Engineer: The site centres on a proline in an extended stretch near the target's N-terminus. The target is NADPH-dependent 7-cyano-7-deazaguanine reductase, and the binder is a nanobody, numbered sequentially along its chain.

Target: MKDKQKILEVFPNPQPDRDYTIIHTSPEFTSVCPKTGQPDFAIIDLEYIPDEVCVELKSYKFYLGSYRNDGIYFEAVTNNILNDLVAVLQPRYIKITANWNPRGGISSVVIVEHTK

Starting nanobody: QVQLVESGGGLVQPGGSLRLSCAASGFEYSIYLVAWFRQAPGKEREGVSWLDVLGGDVTYVDSVKDRFTISRHNANNTVYLQMNMLKPEDTAIYYCAALERLRDGGIIEYQLYWGQGTQVTVSS

The two are predicted to dock like this:
Amino acid sequence: MKDKQKILEVFPNPQPDRDYTIIHTSPEFTSVCPKTGQPDFAIIDLEYIPDEVCVELKSYKFYLGSYRNDGIYFEAVTNNILNDLVAVLQPRYIKITANWNPRGGISSVVIVEHTK
Amino acid sequence: QVQLVESGGGLVQPGGSLRLSCAASGFEYSIYLVAWFRQAPGKEREGVSWLDVLGGDVTYVDSVKDRFTISRHNANNTVYLQMNMLKPEDTAIYYCAALERLRDGGIIEYQLYWGQGTQVTVSS
Repeated sequence: MKDKQKILEVFPNPQPDRDYTIIHTSPEFTSVCPKTGQPDFAIIDLEYIPDEVCVELKSYKFYLGSYRNDGIYFEAVTNNILNDLVAVLQPRYIKITANWNPRGGISSVVIVEHTK
Repeated sequence: QVQLVESGGGLVQPGGSLRLSCAASGFEYSIYLVAWFRQAPGKEREGVSWLDVLGGDVTYVDSVKDRFTISRHNANNTVYLQMNMLKPEDTAIYYCAALERLRDGGIIEYQLYWGQGTQVTVSS
């Protein structure tokens, strides 16, 4: 878990004296279902209000890509992404919304959030 | 104790030049990124230029591109901002900032430090 966190890089927030919302949408996230070994797909929305730093986008892309071969449940991966971003960014507010592919006719959305 | 100390500010006429310096000391870990910010009277603080220390990449806001140059001198751990073709709208307090990457992250992976600022006034 911490190994993936070290992929994330940051830069100083260019407007630190105001609150503003950054939304990054990642439409092609993938991991592996731990029961079947088949790929799972999600749209991951990162929404946050930065404090001192913002996430650097190439590193965020590589961070999300590091999950592509992980056998991990939807709930676990979504919470891991939140925890890693909180640790690295210390944001004023953050929300991760993961819209997961259907399984057996059931669509799942996992929403996690943290306020400083 | 981490310290960032700016110098080189002053009064200059439009079209003139100044070079700001930021002396950095007291860091325990690697400096990852250095930056200059400014705050004009009655305005919010804003980023001006960023230097990725490891990769050497530089970024500028559009209003200062081709006029300002950020650089770093490794031998004395000093960051510079060369400001050319200065305009009255460049009048501000200029702050140096440095981002330290912590060795083993718990809750906090990076620490951002600020200098006290140096005044730049561009006036006839």

Analyst: That proline is the target's Pro12, contacted by the binder's Leu33, Phe37, Trp50 and Leu112. All structures and binding effects here are computed rather than measured, and may be mistaken.

Engineer: The first design combines Tyr32Val in CDR1 with Leu112Tyr in CDR3. Tyr32 hydrogen-bonds to the target's Glu9, and Leu112 rests against its Pro12 and Glu52. Is my colleague right to expect weaker binding?

Analyst: Yes, predicted binding is far weaker, and no reliable pose emerges. Tyrosine may be too bulky beside Pro12, but this design cannot separate the substitutions. The starting nanobody remains the baseline.

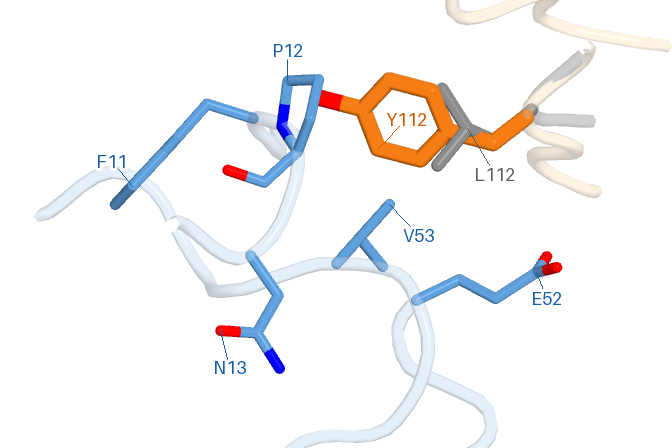
Leu112Tyr overlaid on the earlier pose near Pro12 and Glu52, with the old side chain gray, the new one orange and target residues blue. In every panel, a dashed line is a polar contact in that particular model; the text counts only contacts that most of the models share.

Engineer: What happens with Leu99Asp and Tyr110Glu in CDR3? Both original residues touch the target's Val10, and Tyr110 also meets Val88 and hydrogen-bonds to the Leu8 backbone.

Analyst: Binding likely drops sharply, with no dependable pose. Carboxylates are costly to bury against valines, which may explain it. Neither substitution is kept.

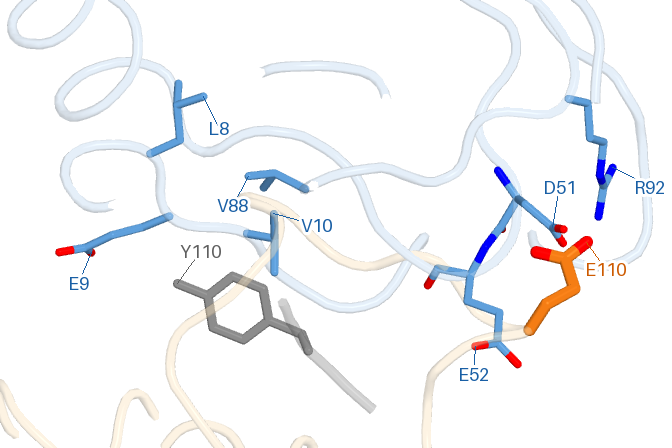
Tyr110Glu overlaid on the earlier pose near the target's Leu8, Val10 and Val88.

Engineer: Characterise Arg101Ala. This CDR3 arginine hydrogen-bonds to the backbone of the target's Lys6.

Analyst: Severely impaired binding is predicted, and the binder has no clear placement. Alanine cannot reach that backbone, though the long side chain might also support the loop's shape. Arg101 stays.

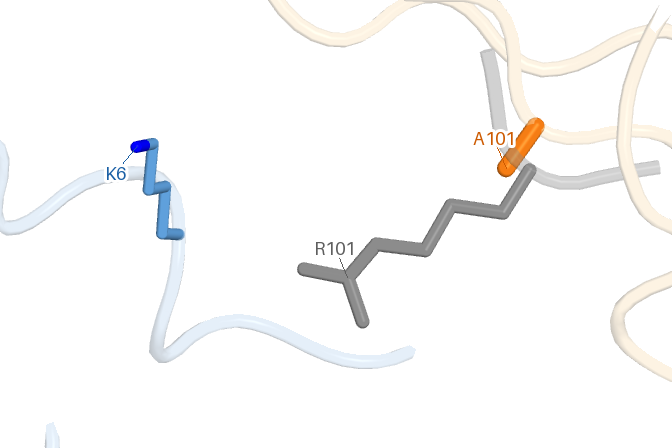
Arg101Ala beside the target's Lys6.

Engineer: Next come Arg101Tyr, Gly106Leu and Ile107Leu, all in CDR3. Arg101 has its bond to Lys6, Gly106 grazes the target's Lys2, and Ile107 has no lasting contact. Should we expect poorer binding?

Analyst: Yes, it is predicted to be poorer, and the pose is uncertain. Losing arginine could contribute, as could replacing a flexible glycine in the loop. The baseline stands.

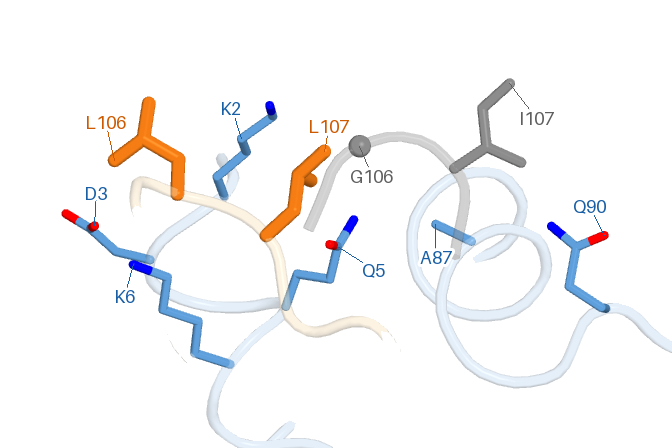
Gly106Leu and Ile107Leu overlaid on the earlier pose near the target's Lys2, Gln5 and Lys6.

Engineer: What happens with Ala35Val, Gln111Asn and Leu112Ala? Ala35 in CDR1 brushes the target's Pro12, Gln111 in CDR3 brushes Glu52, and Leu112 packs against both.

Analyst: Binding likely falls a long way, and no convincing complex forms. Alanine at 112 would leave the proline less covered, although either accompanying substitution could matter too. All are discarded.

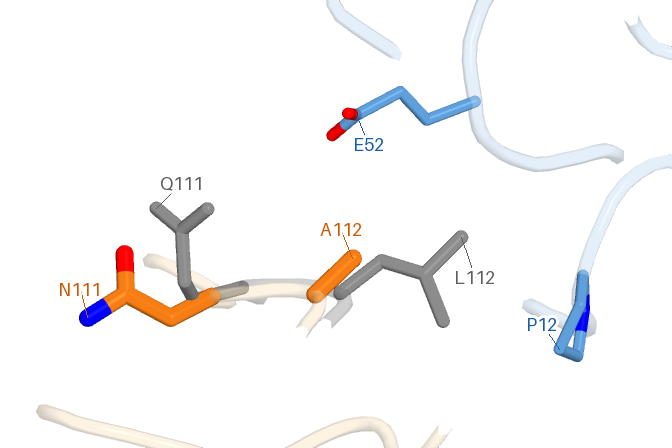
Leu112Ala and Gln111Asn overlaid on the earlier pose beside the target's Pro12 and Glu52.

Engineer: Characterise Leu99Ile, Tyr110Met and Leu112Asn. The original residues cover the target's Val10, Val88, Pro12 and Glu52, with Tyr110 bonded to the Leu8 backbone.

Analyst: Greatly impaired binding, by prediction, with no settled pose. Isoleucine branches differently, methionine lacks the ring and hydroxyl, and asparagine is polar. Any of these might spoil the fit, and none is retained.

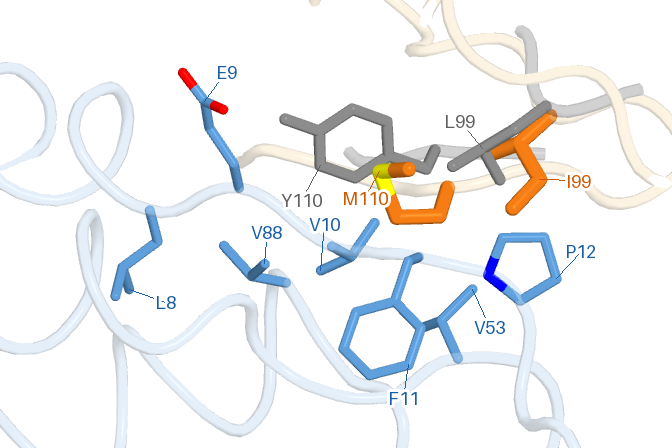
Tyr110Met and Leu99Ile overlaid on the earlier pose near the target's Leu8, Val10 and Val88.

Engineer: Now take Leu99Asp, Glu109Phe and Leu112Ser. The leucines contact the target's Val10, Pro12 and Glu52, while Glu109 in CDR3 just reaches Ala87. Is the expected binding weaker?

Analyst: Yes, much weaker in the prediction, without a trustworthy pose. Small polar residues probably cover valine and proline poorly, and the phenylalanine's part is unknown. The baseline is unchanged.

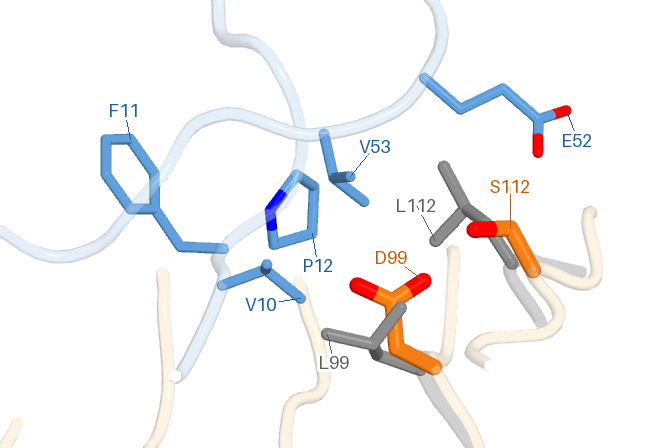
Leu99Asp and Leu112Ser overlaid on the earlier pose near the target's Val10, Pro12 and Glu52.

Engineer: What happens with Ile107Gly alone? Ile107 makes no persistent contact with the target.

Analyst: Binding likely stays about level. Gly107 skims the target's Lys2 and Gln5, and the binder's Trp50 gains contact with Phe11. Trp50 and Arg101 lose their hydrogen bonds to the target backbone, and Leu99 leaves Val10. The interface seems able to absorb this shift, so the Arg101 bond alone hardly explains the alanine result. The baseline keeps Ile107.

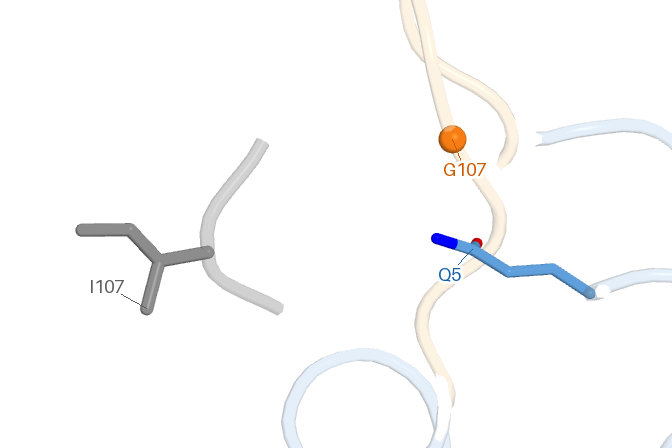
Ile107Gly near the target's Gln5, with the old binder overlaid on the new pose.

Engineer: Characterise Leu33Tyr. This CDR1 leucine lies against the target's Phe11 and Pro12.

Analyst: Improved binding is predicted. Tyr33 contacts the same residues, while neighbouring Tyr32 loses its hydrogen bond to Glu9. The contacts alone don't explain the gain, but a broad aromatic face may fit phenylalanine and proline rings better. This design becomes the baseline.

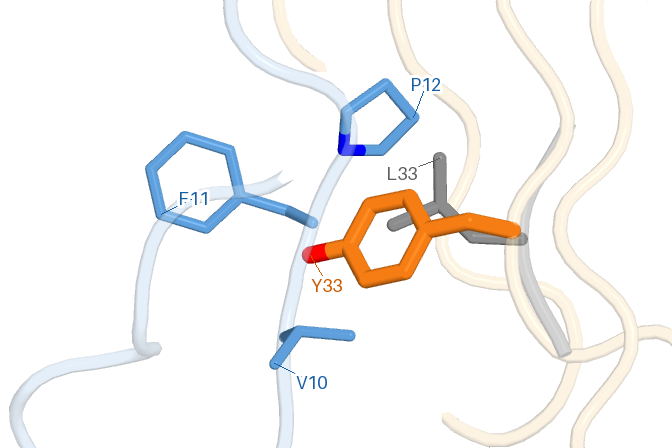
Leu33Tyr beside the target's Val10, Phe11 and Pro12.

Engineer: In this baseline, Leu99 sits against the target's Val10 and Val53. Is Leu99Arg expected to bind more poorly?

Analyst: Yes, the predicted loss is large, and no credible pose remains. This substitution stands alone, so it implicates position 99 directly. A long, charged side chain probably fits badly against the valines. Leu99 stays.

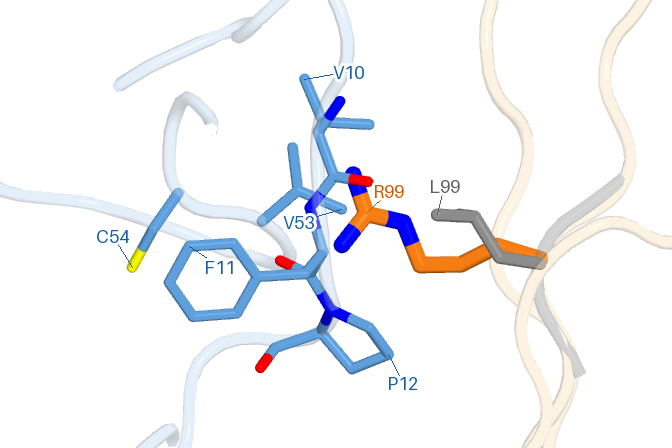
Leu99Arg overlaid on the earlier pose near the target's Val10 and Val53.

Engineer: What happens with Trp50Phe, Arg101Lys and Tyr110Thr? Trp50 in CDR2 covers the target's Pro12 and Pro14 and hydrogen-bonds to the Pro12 backbone. Arg101 now only skirts Lys6, Leu8 and Glu9, and Tyr110 touches Val10 and Val88.

Analyst: Binding likely goes down. Phe50 still covers both prolines but has no hydrogen-bond donor in its ring, and Thr110 keeps Val10 but misses Val88. Lys101 forms a salt bridge with Glu9, which apparently fails to compensate. The baseline holds.

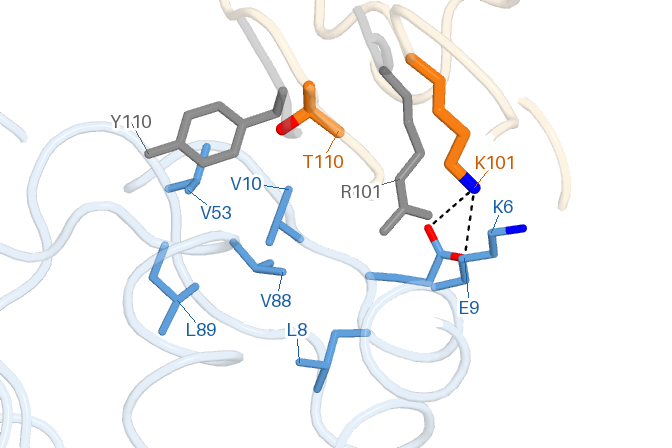
Tyr110Thr and Arg101Lys near the target's Glu9, Val10 and Val88.

Engineer: Characterise Ile108Val. This CDR3 isoleucine leans on the target's Lys6.

Analyst: Essentially unchanged binding is predicted. Val108 gives up Lys6 and only grazes Ala87, suggesting that the isoleucine's contact adds little here. The substitution is not adopted.

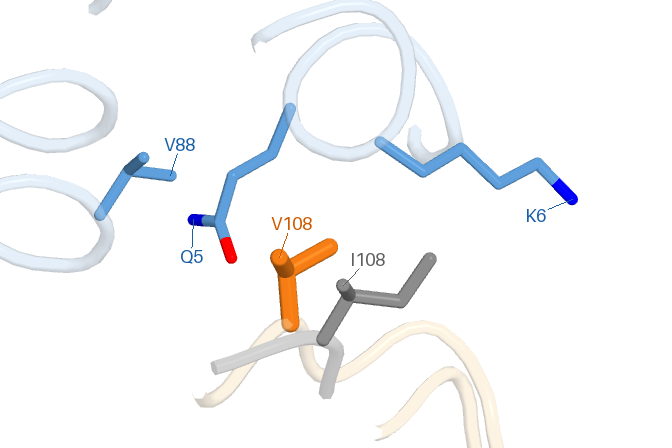
Ile108Val near the target's Gln5, Lys6 and Val88.

Engineer: The next design combines Arg103Ile, Ile107Gly and Ile108Val in CDR3. Arg103 has no regular contact, while in this baseline Ile107 touches the target's Lys2 and Ile108 its Lys6. Does the prediction show weaker binding?

Analyst: No, it shows stronger binding. Ile103 packs against Lys6, and Val108 meets Gln5 and Lys6, with a backbone hydrogen bond to Gln5. Gly107 lightly touches the same helix, and Tyr32 regains its bond to Glu9. The loop may settle better there with less bulk and without a positive charge near the lysines. Ile107Gly and Ile108Val were each neutral alone, but Arg103Ile is never isolated, so the credit is shared. This is the new baseline.

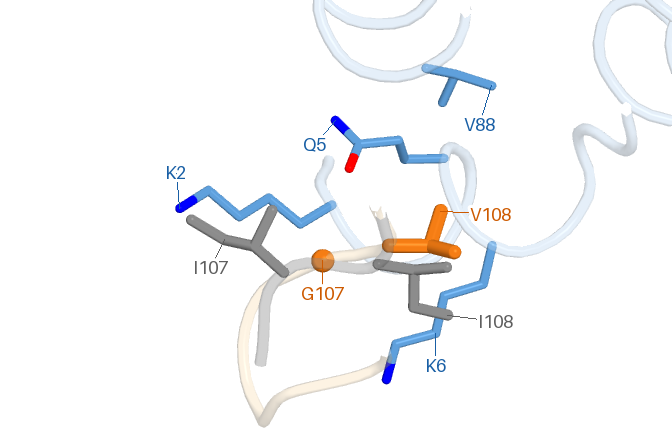
Ile108Val and Ile107Gly beside the target's Lys2, Gln5 and Lys6.

Engineer: What happens with Tyr32Val and Glu109Leu? Tyr32 packs against and hydrogen-bonds to the target's Glu9, and Glu109 now has no consistent contact.

Analyst: Binding likely goes up. Val32 makes no lasting contact, Leu109 just brushes the target's Gln90, and Leu99 loses Val53, so the contacts don't account for the gain. Both substitutions enter the baseline. Since Val32 is tolerated here, Leu112Tyr looks the likelier cause of the first design's loss, though the background differs.

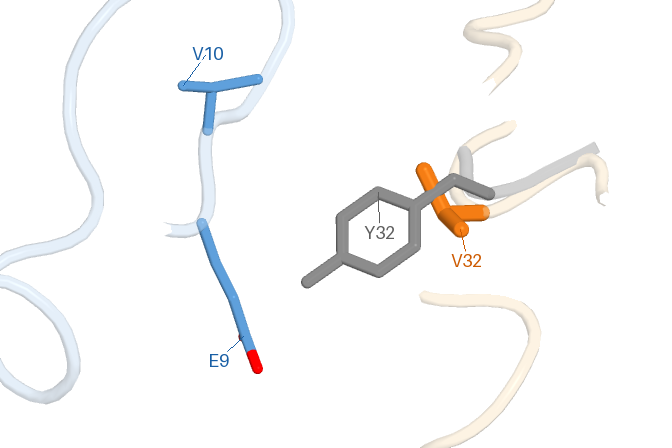
Tyr32Val near the target's Glu9 and Val10.

Engineer: Characterise Trp50Asn, Tyr110Glu and Leu112Phe. Trp50 covers the target's Pro12 and Pro14, Tyr110 covers Val10 and Val88, and both hydrogen-bond to its backbone. Leu112 meets Pro12 and Glu52.

Analyst: Heavily impaired binding is predicted, with no well-defined pose. Polar residues replace aromatic rings over nonpolar surface, and phenylalanine may crowd position 112. Their separate effects are unknown, and none is kept.

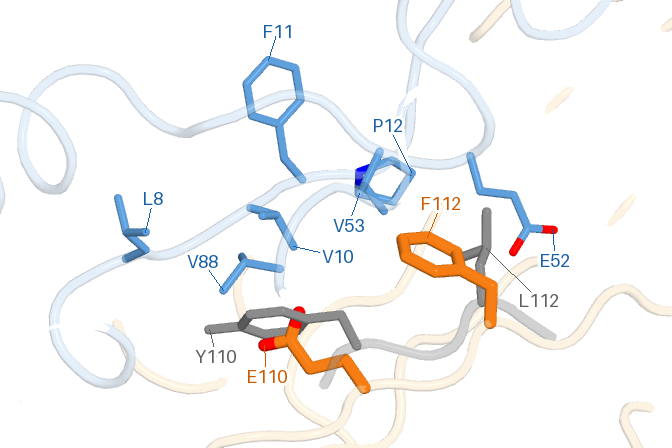
Tyr110Glu and Leu112Phe overlaid on the earlier pose near the target's Val10, Pro12 and Val88.

Engineer: Consider Tyr33Phe, Leu99Tyr and Tyr110Ile. Tyr33 contacts the target's Phe11 and Pro12, Leu99 contacts Val10, and Tyr110 contacts Val10, Val88 and the Leu8 backbone. Is weaker binding expected?

Analyst: Yes, modelled binding is far weaker, and the pose is unresolved. Tyrosine may overfill position 99, while isoleucine cannot supply the hydroxyl bond at 110. Tyr33Phe cannot be judged separately. The baseline stays.

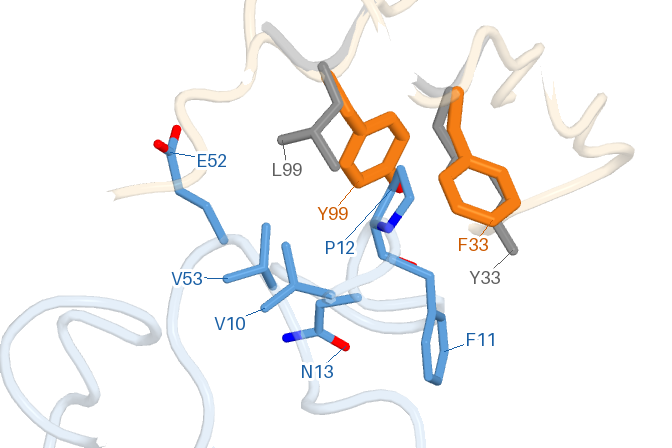
Tyr33Phe and Leu99Tyr overlaid on the earlier pose near the target's Val10, Phe11 and Pro12.

Engineer: Which design is best overall?

Analyst: The one carrying Tyr32Val, Leu33Tyr, Arg103Ile, Ile107Gly, Ile108Val and Glu109Leu. It is predicted to bind far better than the start, with a confidently modelled interface.

Final nanobody: QVQLVESGGGLVQPGGSLRLSCAASGFEYSIVYVAWFRQAPGKEREGVSWLDVLGGDVTYVDSVKDRFTISRHNANNTVYLQMNMLKPEDTAIYYCAALERLIDGGGVLYQLYWGQGTQVTVSS

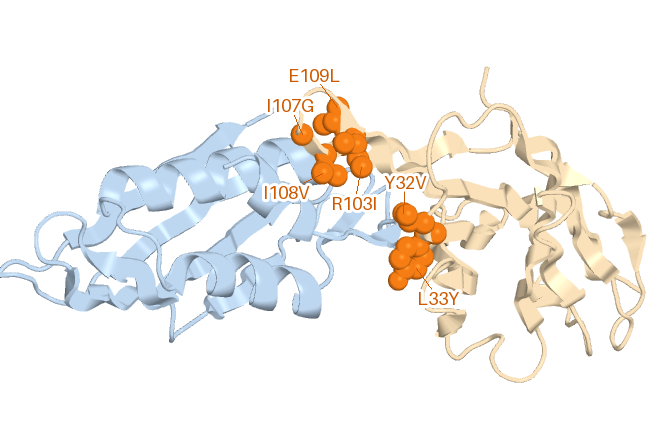
The whole final complex, with the target pale blue, the binder pale orange and side chains that differ from the start as orange spheres.

Engineer: What does this target want from a binder?

Analyst: The predictions favor aromatic and aliphatic cover for its stretch from Val10 to Pro14. On the binder, that means Tyr33 against Phe11 and Pro12, Trp50 over the prolines, Leu99 on Val10, Leu112 on Pro12, and Tyr110 across Val10 and Val88. Trp50, Tyr110 and Arg101 also hydrogen-bond to the target backbone.

In the framework, Phe37 and Gly47 meet the proline-rich loop, while Glu44 and Arg45 form salt bridges with the target's Arg18 and Asp17. These positions are never varied, so their importance is untested.

The predictions disfavor charge at 99 and alanine at 101. Every design altering 50, 110 or 112 also fares worse, though always with other substitutions present. The room for improvement appears to lie at 33 and around the interface's edge, including a CDR3 with Ile103, Gly107 and Val108 together beside the target's N-terminal helix.